Changing a minibinder against phosphoglycerate mutase

The target is 2,3-bisphosphoglycerate-dependent phosphoglycerate mutase from Hyphomicrobiales.

Target sequence: MGARTIRFLVGLAAGFLVLPHPVSAQEVIYIVRHSDPPSTLNLDEILDETPLSESGQQRAKMLAERLKDAGVTAIYATQATRTVETAEPLAKTRGLEIRVHSYEDSDGLVRLLRSENGRDRVLVVGHWSTIPEILKALGYPEEVKIERSAYDNLFVVVPKEEQAPIVLHLHY

Starting binder sequence: MELDLPDKKIVIEKDKDGNIVTIIYDKKKKIVTVKDENGEILLKFDADDYPFDKVYEELKKKFNL

The two are predicted to dock like this:
Amino acid sequence: MGARTIRFLVGLAAGFLVLPHPVSAQEVIYIVRHSDPPSTLNLDEILDETPLSESGQQRAKMLAERLKDAGVTAIYATQATRTVETAEPLAKTRGLEIRVHSYEDSDGLVRLLRSENGRDRVLVVGHWSTIPEILKALGYPEEVKIERSAYDNLFVVVPKEEQAPIVLHLHY
Amino acid sequence: MELDLPDKKIVIEKDKDGNIVTIIYDKKKKIVTVKDENGEILLKFDADDYPFDKVYEELKKKFNL
């Protein structure tokens, strides 16, 4: 019982041991830009504290509806309030915390995703300028262009071992 | 004073009290940094949703420039 069982768990015994294959990347990564901000800046607050517009709040609810059955287990946003607010309806529905990572460090975000959320299905809420950086850091070889006025882009990223991820570009 | 470089724009202003305020706009990342004359960051934020001209007008109001 003891030594033979331990040898099977160590992965050298008898040929029937199946070692888990750590997926170095998540099962699926959903990437969106924060939803619609106000058309004007909020003068009474620091600009990263600027909240979503009313239409942005409705888009955040649409995101939660679109992803309600997507099996999301982790949510990342940036320090900007609008990214947190974009994720809040889904976070509330799923009982998930929103994790904050700096919009200045897209490479660090991808390293965190690979180290902390293996086999997870992750929502990432970023910015117009950070989404192309995140996709590049995930190994996507094509240049991504998003119109500055567009808040409805949804990227579905399926990481692959030893090759570029599959990226689906959708809208919601 | 304004310096328009390929990768950034630097605007140096004075407030109502004569204190120097430096506004730095990263053109690639769309990040704005506002510094006092000692180099301390007064404000830093992602401005990618707005044209810089609009952001600058709001900064002038906020800092009495």
């Amino acid at each position: 019982m003891g030594a033979r069982t331990i040898r099977f768990l160590v992965g050298l015994a008898a040929g029937f041991l199946v070692l888990p294959h750590p997926v170095s990347a998540q099962e699926v990564i959903y990437i969106v830009r924060h939803s619609d901000p106000p058309s004007t800046l909020n003068l009474d607050e620091i600009l990263d504290e600027t909240p979503l517009s009313e239409s942005g709040q409705q888009r955040a609810k649409m995101l939660a509806e679109r992803l309600k059955d997507a099996g999301v287990t982790a949510i990342y946003a940036t320090q900007a309030t609008r990214t947190v607010e974009t994720a809040e309806p889904l976070a509330k529905t799923r009982g998930l915390e929103i994790r904050v990572h700096s919009y200045e460090d897209s490479d660090g975000l991808v390293r965190l995703l690979r180290s902390e959320n293996g086999r997870d299905r992750v929502l990432v809420v970023g910015h117009w300028s950070t989404i192309p950086e995140i996709l590049k850091a995930l190994g996507y070889p094509e240049e991504v262009k998003i119109e500055r006025s567009a808040y409805d882009n949804l990227f579905v990223v399926v990481p692959k071992e030893e090759q570029a991820p599959i990226v689906l570009h959708l809208h919601y | 004073m304004e310096l328009d470089l390929p990768d950034k724009k630097i605007v140096i202003e004075k407030d109502k009290d004569g204190n120097i305020v430096t506004i730095i706009y990263d053109k690639k990342k769309k990040i704005v940094t506002v510094k006092d004359e000692n180099g301390e960051i007064l404000l830093k934020f992602d401005a990618d949703d707005y044209p810089f001209d609009k952001v600058y007008e709001e900064l002038k109001k906020k800092f009495n420039l």

All structures and binding outcomes here are a computer model's predictions, not measurements.

The first trial changes the binder's Tyr50 to Lys, Pro51 to Asn and Glu58 to Asn, and the modelled interaction gets much weaker. Originally, Tyr50 and Glu58 both rest against the target's Leu41, while Pro51 only grazes the target. Losing that cover over a hydrophobic residue may be costly, but the variant cannot be placed reliably, and no single change can be blamed.

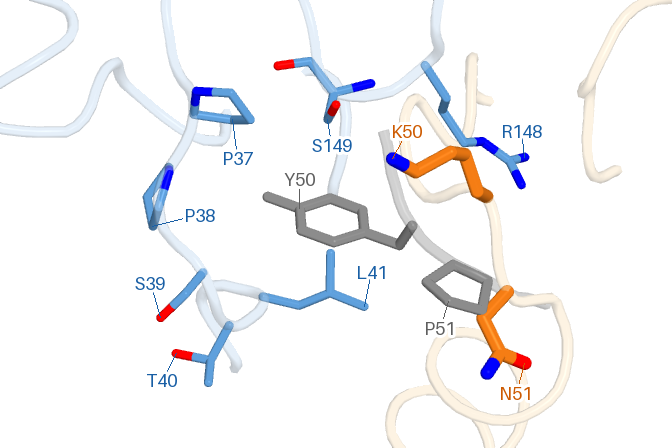
Tyr50 to Lys and Pro51 to Asn, overlaid on the earlier pose near target Pro38, Leu41 and Arg148, with old side chains gray, new ones orange and target residues blue. The close-ups each come from a single predicted structure, whose polar contacts are dashed; the text goes by what most predictions agree on, which may be fewer bonds.

The second trial changes Asp49 to Asn, giving a much poorer predicted binder. From its binder loop, the aspartate forms salt bridges with target Arg33 and Arg82 and hydrogen bonds with target His34 and Tyr151. Asparagine keeps the shape without the charge, so it plausibly gives up the bridges and offers nothing in exchange. No dependable bound structure emerges.

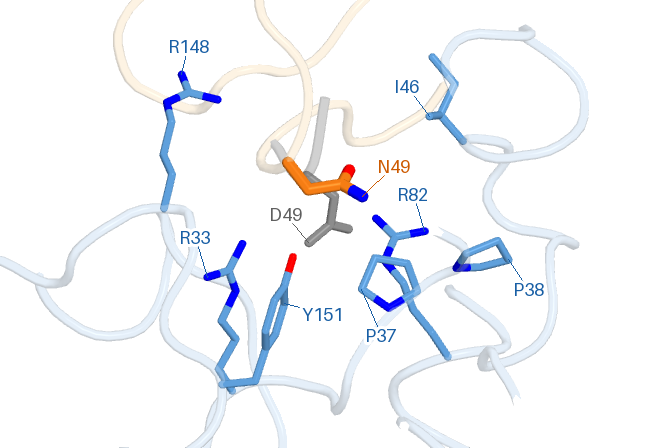
Asp49 to Asn, beside target Arg33, Arg82 and Tyr151.

In the third trial, Asp49 to Phe leaves the modelled interaction about unchanged. The ring trades aspartate's polar contacts for packing against target Pro37, Ile46 and Arg82, and binder Phe45 and Tyr50 also reach that isoleucine. Packing can apparently compensate for charge here. The starting design remains the running best.

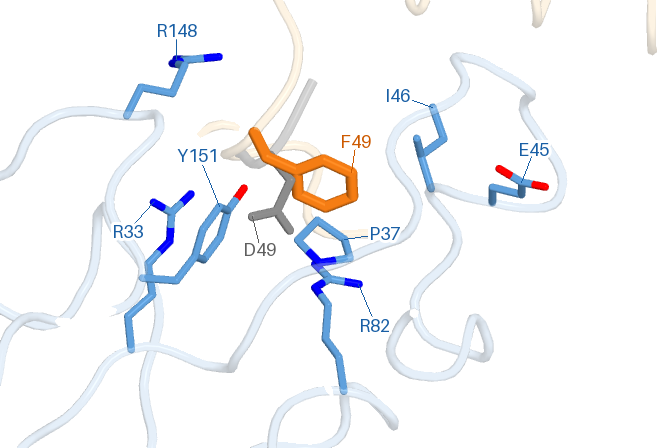
Asp49 to Phe, beside target Pro37, Ile46 and Arg82.

The fourth trial combines Lys29 to Glu, Phe45 to Gly and Asp49 to Glu. The result is a far poorer predicted binder, with no trustworthy placement. Binder Lys29 had paired with target Glu133, which a glutamate would probably repel, and glycine removes the ring that lay against target Leu47. Their effects cannot be separated from that of lengthening residue 49.

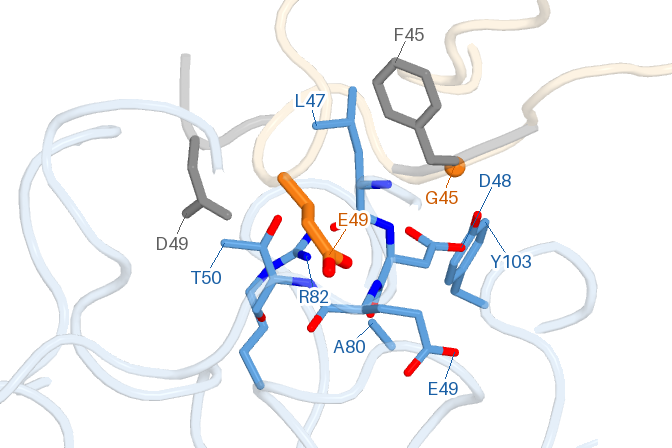
Asp49 to Glu and Phe45 to Gly, overlaid on the earlier pose near target Leu47, Arg82 and Tyr103.

With Asp48 to Glu in the fifth trial, the modelled interaction gets much stronger. This binder loop residue keeps its hydrogen bonds to the backbone of target Trp128 and Ser129. It adds a salt bridge to target Arg33, packing against target His127 and a backbone hydrogen bond to target Arg148. The extra carbon's reach seems to outweigh a lost salt bridge between binder Asp46 and target Arg82. This becomes the running best.

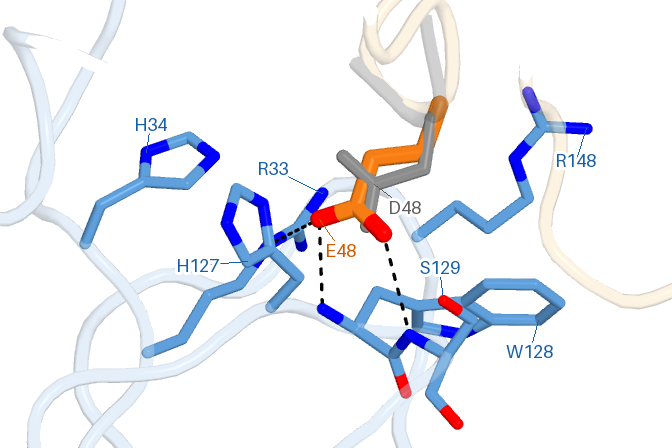
Asp48 to Glu, among target Arg33, His127, Trp128 and Ser129.

The sixth trial takes the new Glu48 to Trp and yields a much poorer predicted binder. The model finds no convincing complex. A bulky, neutral ring cannot keep the salt bridge with target Arg33 and may not fit where the glutamate sat.

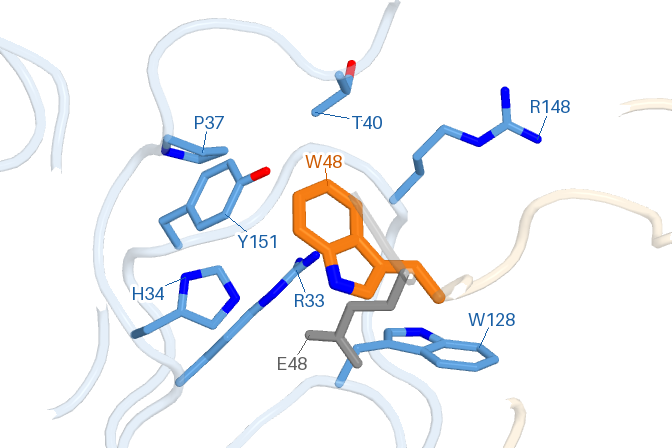
Glu48 to Trp, near target Arg33, His34 and Trp128.

Tyr50 to Arg, the seventh trial, makes the modelled interaction weaker. In the running best, this loop tyrosine lies against target Leu41 and Ile46 and hydrogen bonds to the backbone of target Pro38. Arginine keeps the isoleucine contact and pairs with target Glu45, but loses the other two and brings positive charge near target Arg148. The new salt bridge apparently does not cover those costs.

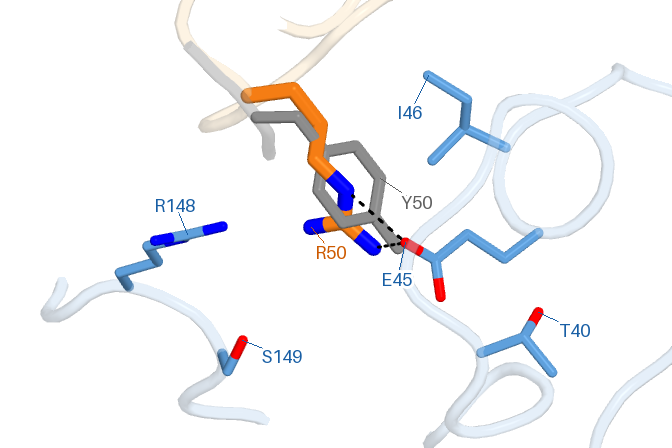
Tyr50 to Arg, with the old binder overlaid on the new pose, near target Glu45, Ile46 and Arg148.

The eighth trial makes three changes, Lys30 to Gln, Asp46 to Gln and Asp49 to Asn, and the variant is a poorer predicted binder. Both glutamines retain their predecessors' packing and reach target Ser129. Binder Asn49, however, loses the aspartate's salt bridges and hydrogen bonds and merely brushes target Arg148. That echoes the second trial, though the change is not isolated here.

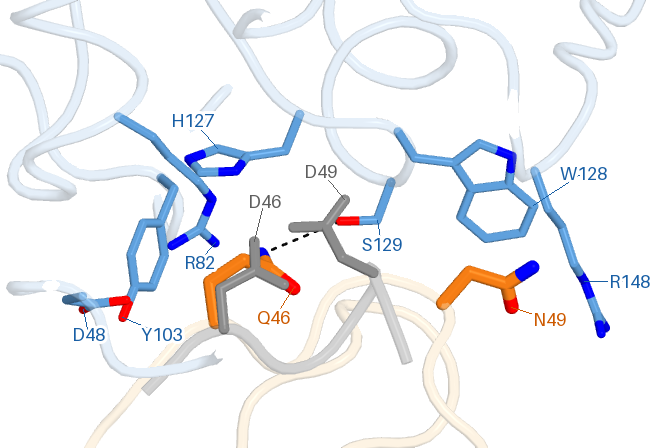
Asp46 to Gln and Asp49 to Asn, near target Arg82, Tyr103, Ser129 and Arg148.

In the ninth trial, Glu58 to Lys, the modelled interaction gets much weaker. The glutamate sits on the binder's helix, touching target Leu43, and the variant has no reliable bound arrangement. That contact alone does not explain why reversing the charge costs so much.

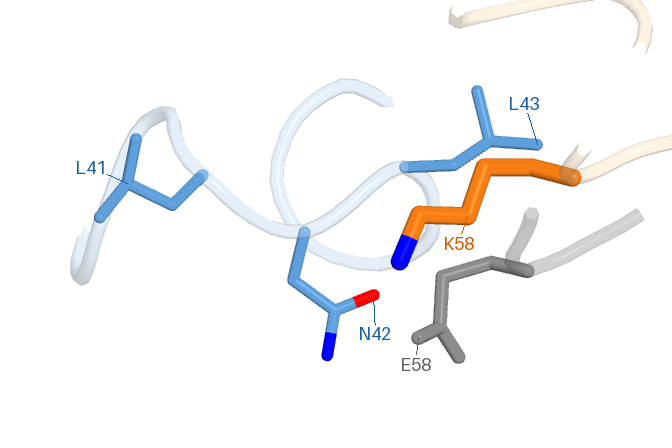
Glu58 to Lys, beside target Leu41, Asn42 and Leu43.

The tenth trial changes Glu48 to Thr, producing a far poorer predicted binder that the model cannot position with confidence. Threonine is short, branched and neutral, so it probably can neither engage target Arg33 nor reproduce the acid's hydrogen bonds to the backbone of target Trp128 and Ser129.

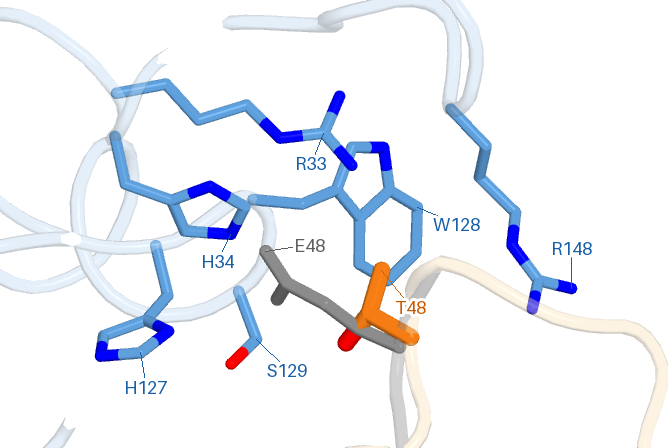
Glu48 to Thr, among target Arg33, Trp128 and Ser129.

The eleventh trial brings together Lys30 to Leu, Glu58 to Met and Leu59 to Trp, and the modelled interaction gets much weaker. Binder Leu30 touches target Trp128 and Arg148, and Met58 spreads over target Leu41, Leu43 and Leu47. Binder Trp59 loses the leucine's contact with target Leu43 and finds no stable replacement. The large ring may disturb the helix's fit, but any of the three changes could contribute.

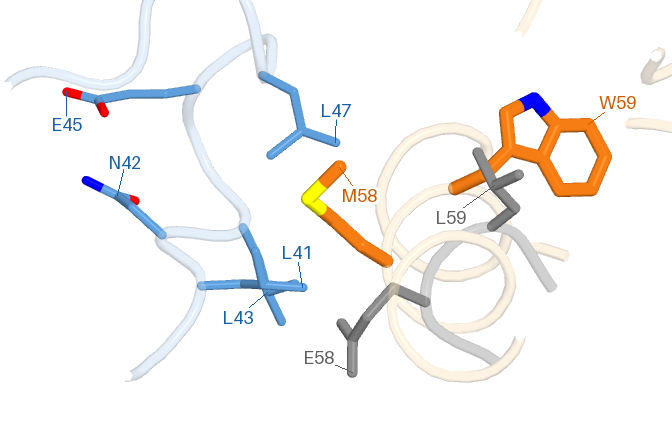
Glu58 to Met and Leu59 to Trp, near target Leu41, Leu43 and Leu47.

Lys30 to Ala, the twelfth trial, gives a poorer predicted binder. The lysine extends from a binder strand to lie against target Trp128, close to the like charge of target Arg148. Alanine hardly reaches either, suggesting that the long side chain's packing is worth more than relief from repulsion.

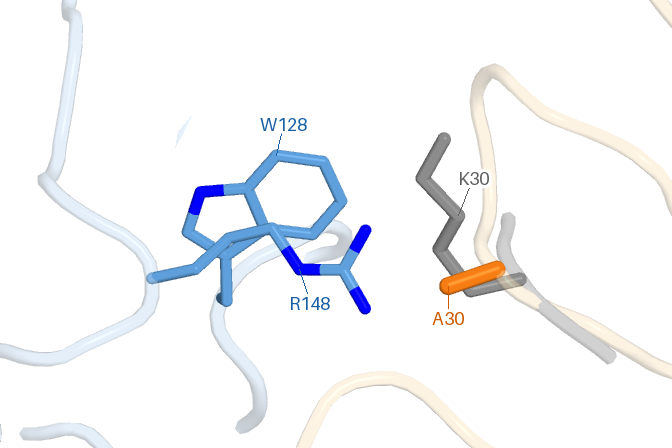
Lys30 to Ala, beside target Trp128 and Arg148.

The thirteenth trial changes Lys62 to Leu, and the modelled interaction becomes far weaker. Both side chains touch target Leu43 from the binder's helix, so the contacts leave this result unexplained.

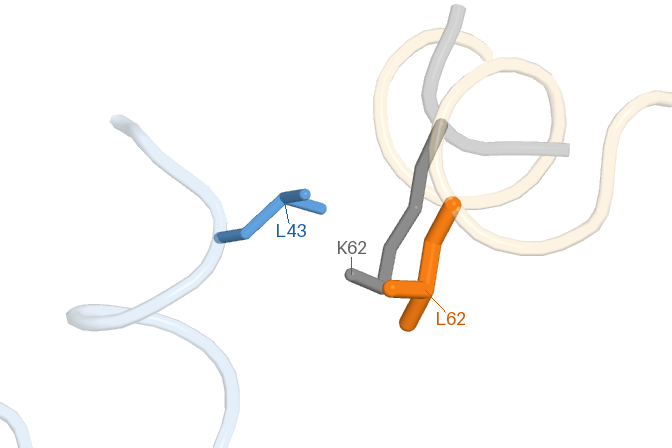
Lys62 to Leu, beside target Leu43.

The fourteenth trial changes Asp46 to Met, giving a better predicted binder. This strand residue keeps its backbone hydrogen bonds to the target's Asp48 and Tyr103 and still sits against target Tyr103 and His127, though its hydrogen bond to the histidine goes. A flexible, nonpolar side chain may suit those rings better. Nearby, binder Glu48 gains a hydrogen bond to target His34. The running best now carries Met46 and Glu48.

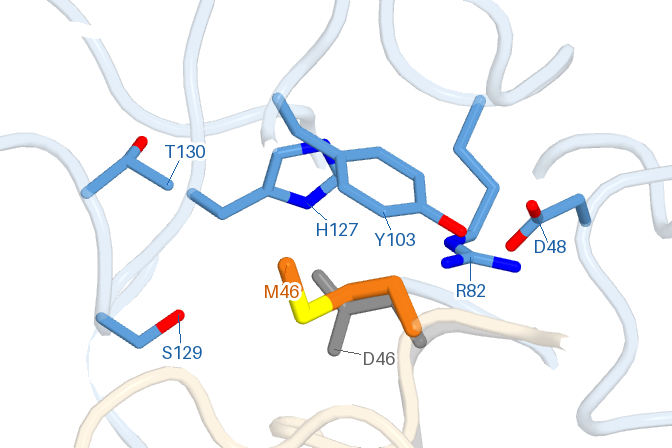
Asp46 to Met, among the target's Asp48, Tyr103 and His127.

In the fifteenth trial, Ile31 to Arg, Phe45 to Lys and Glu48 to Tyr make the modelled interaction much weaker, leaving no credible complex. Binder Ile31 had rested on target Tyr103 and Glu104, and Phe45 on target Leu43, Ile46 and Leu47. Putting charges at both packing positions while removing the acid at 48 offers several possible causes.

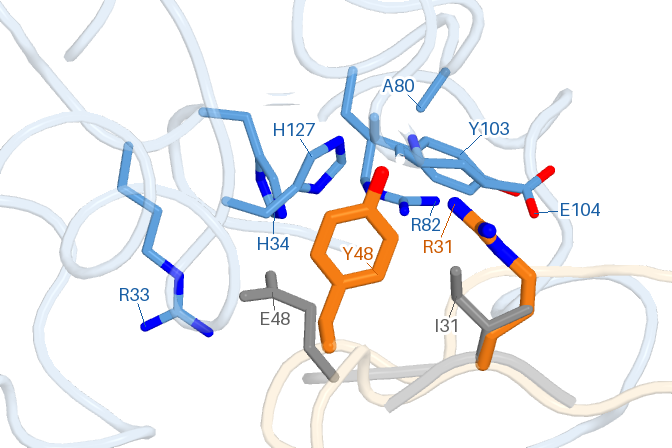
Glu48 to Tyr and Ile31 to Arg, overlaid on the earlier pose near target Arg33, Tyr103 and Glu104.

The sixteenth trial, Met46 to Asn, results in a poorer predicted binder. Asparagine has the same backbone bonds and packing partners, while binder Glu48 swaps a hydrogen bond with target His34 for one with target Ser129. With contacts so similar, one reasonable inference is that a short polar group covers the target's rings less well than methionine.

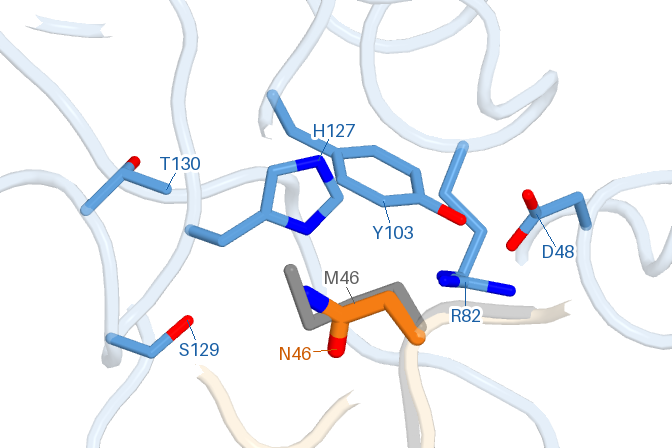
Met46 to Asn, near target Tyr103, His127 and Ser129.

The seventeenth trial combines Glu48 to Asp, Asp49 to Gln and Lys54 to Ile, and the modelled interaction gets stronger. Binder Asp48 still holds the backbone of target Trp128 and Ser129, and Gln49 touches target Pro37, but both positions lose their salt bridges. On the helix, Ile54 gives target Leu41 a more hydrophobic partner, and elsewhere binder Lys29 gains contacts with target Glu104. These may offset the losses, though no change can be credited alone. All three are kept.

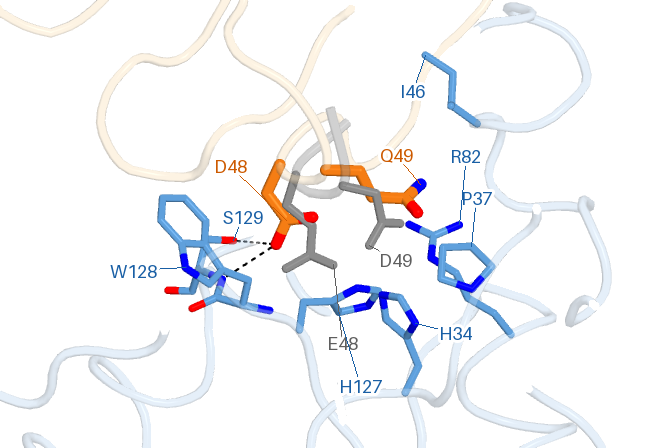
Glu48 to Asp and Asp49 to Gln, among target Pro37, Arg82, Trp128 and Ser129.

That variant is the best overall and a much better predicted binder than the start, with a confidently modelled interface. It carries Met46, Gln49 and Ile54, while position 48 is back to its original aspartate.

Final binder sequence: MELDLPDKKIVIEKDKDGNIVTIIYDKKKKIVTVKDENGEILLKFMADQYPFDIVYEELKKKFNL

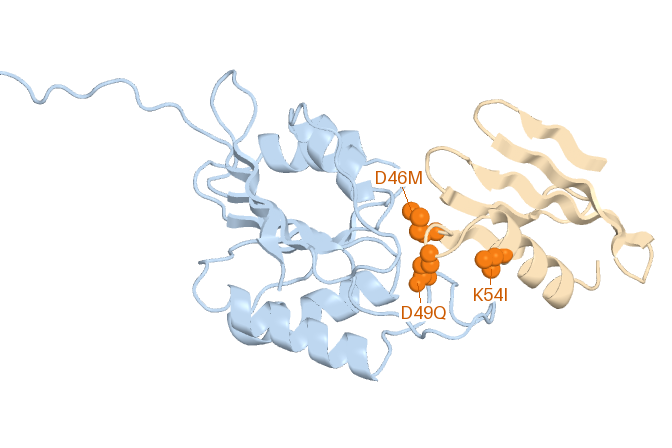
The final complex, with the target pale blue, the binder pale orange and side chains that differ from the start as orange spheres.

For this target, the predictions favor an acid at binder position 48, facing the backbone of target Trp128 and Ser129. Glutamate wins the direct comparison, although aspartate serves in the best combination. Position 46 prefers methionine to a short polar residue against target Tyr103 and His127. Position 49 need not be charged: aspartate and phenylalanine fare alike, and glutamine works alongside other changes.

Around that center, the favored designs cover the target's hydrophobic Leu41, Leu43, Ile46 and Leu47 with binder Phe45, Tyr50, Ile54 and Leu59. They keep binder Ile31 against target Tyr103, a long Lys30 against target Trp128, and Lys29 and Lys44 opposite target Glu133 and Glu104, although several of these are never changed alone. The predictions discourage tryptophan or threonine at 48, asparagine at 49, arginine at 50 and alanine at 30. They also favor leaving the binder's Glu58 and Lys62 in place, even though both are charged residues beside a hydrophobic patch.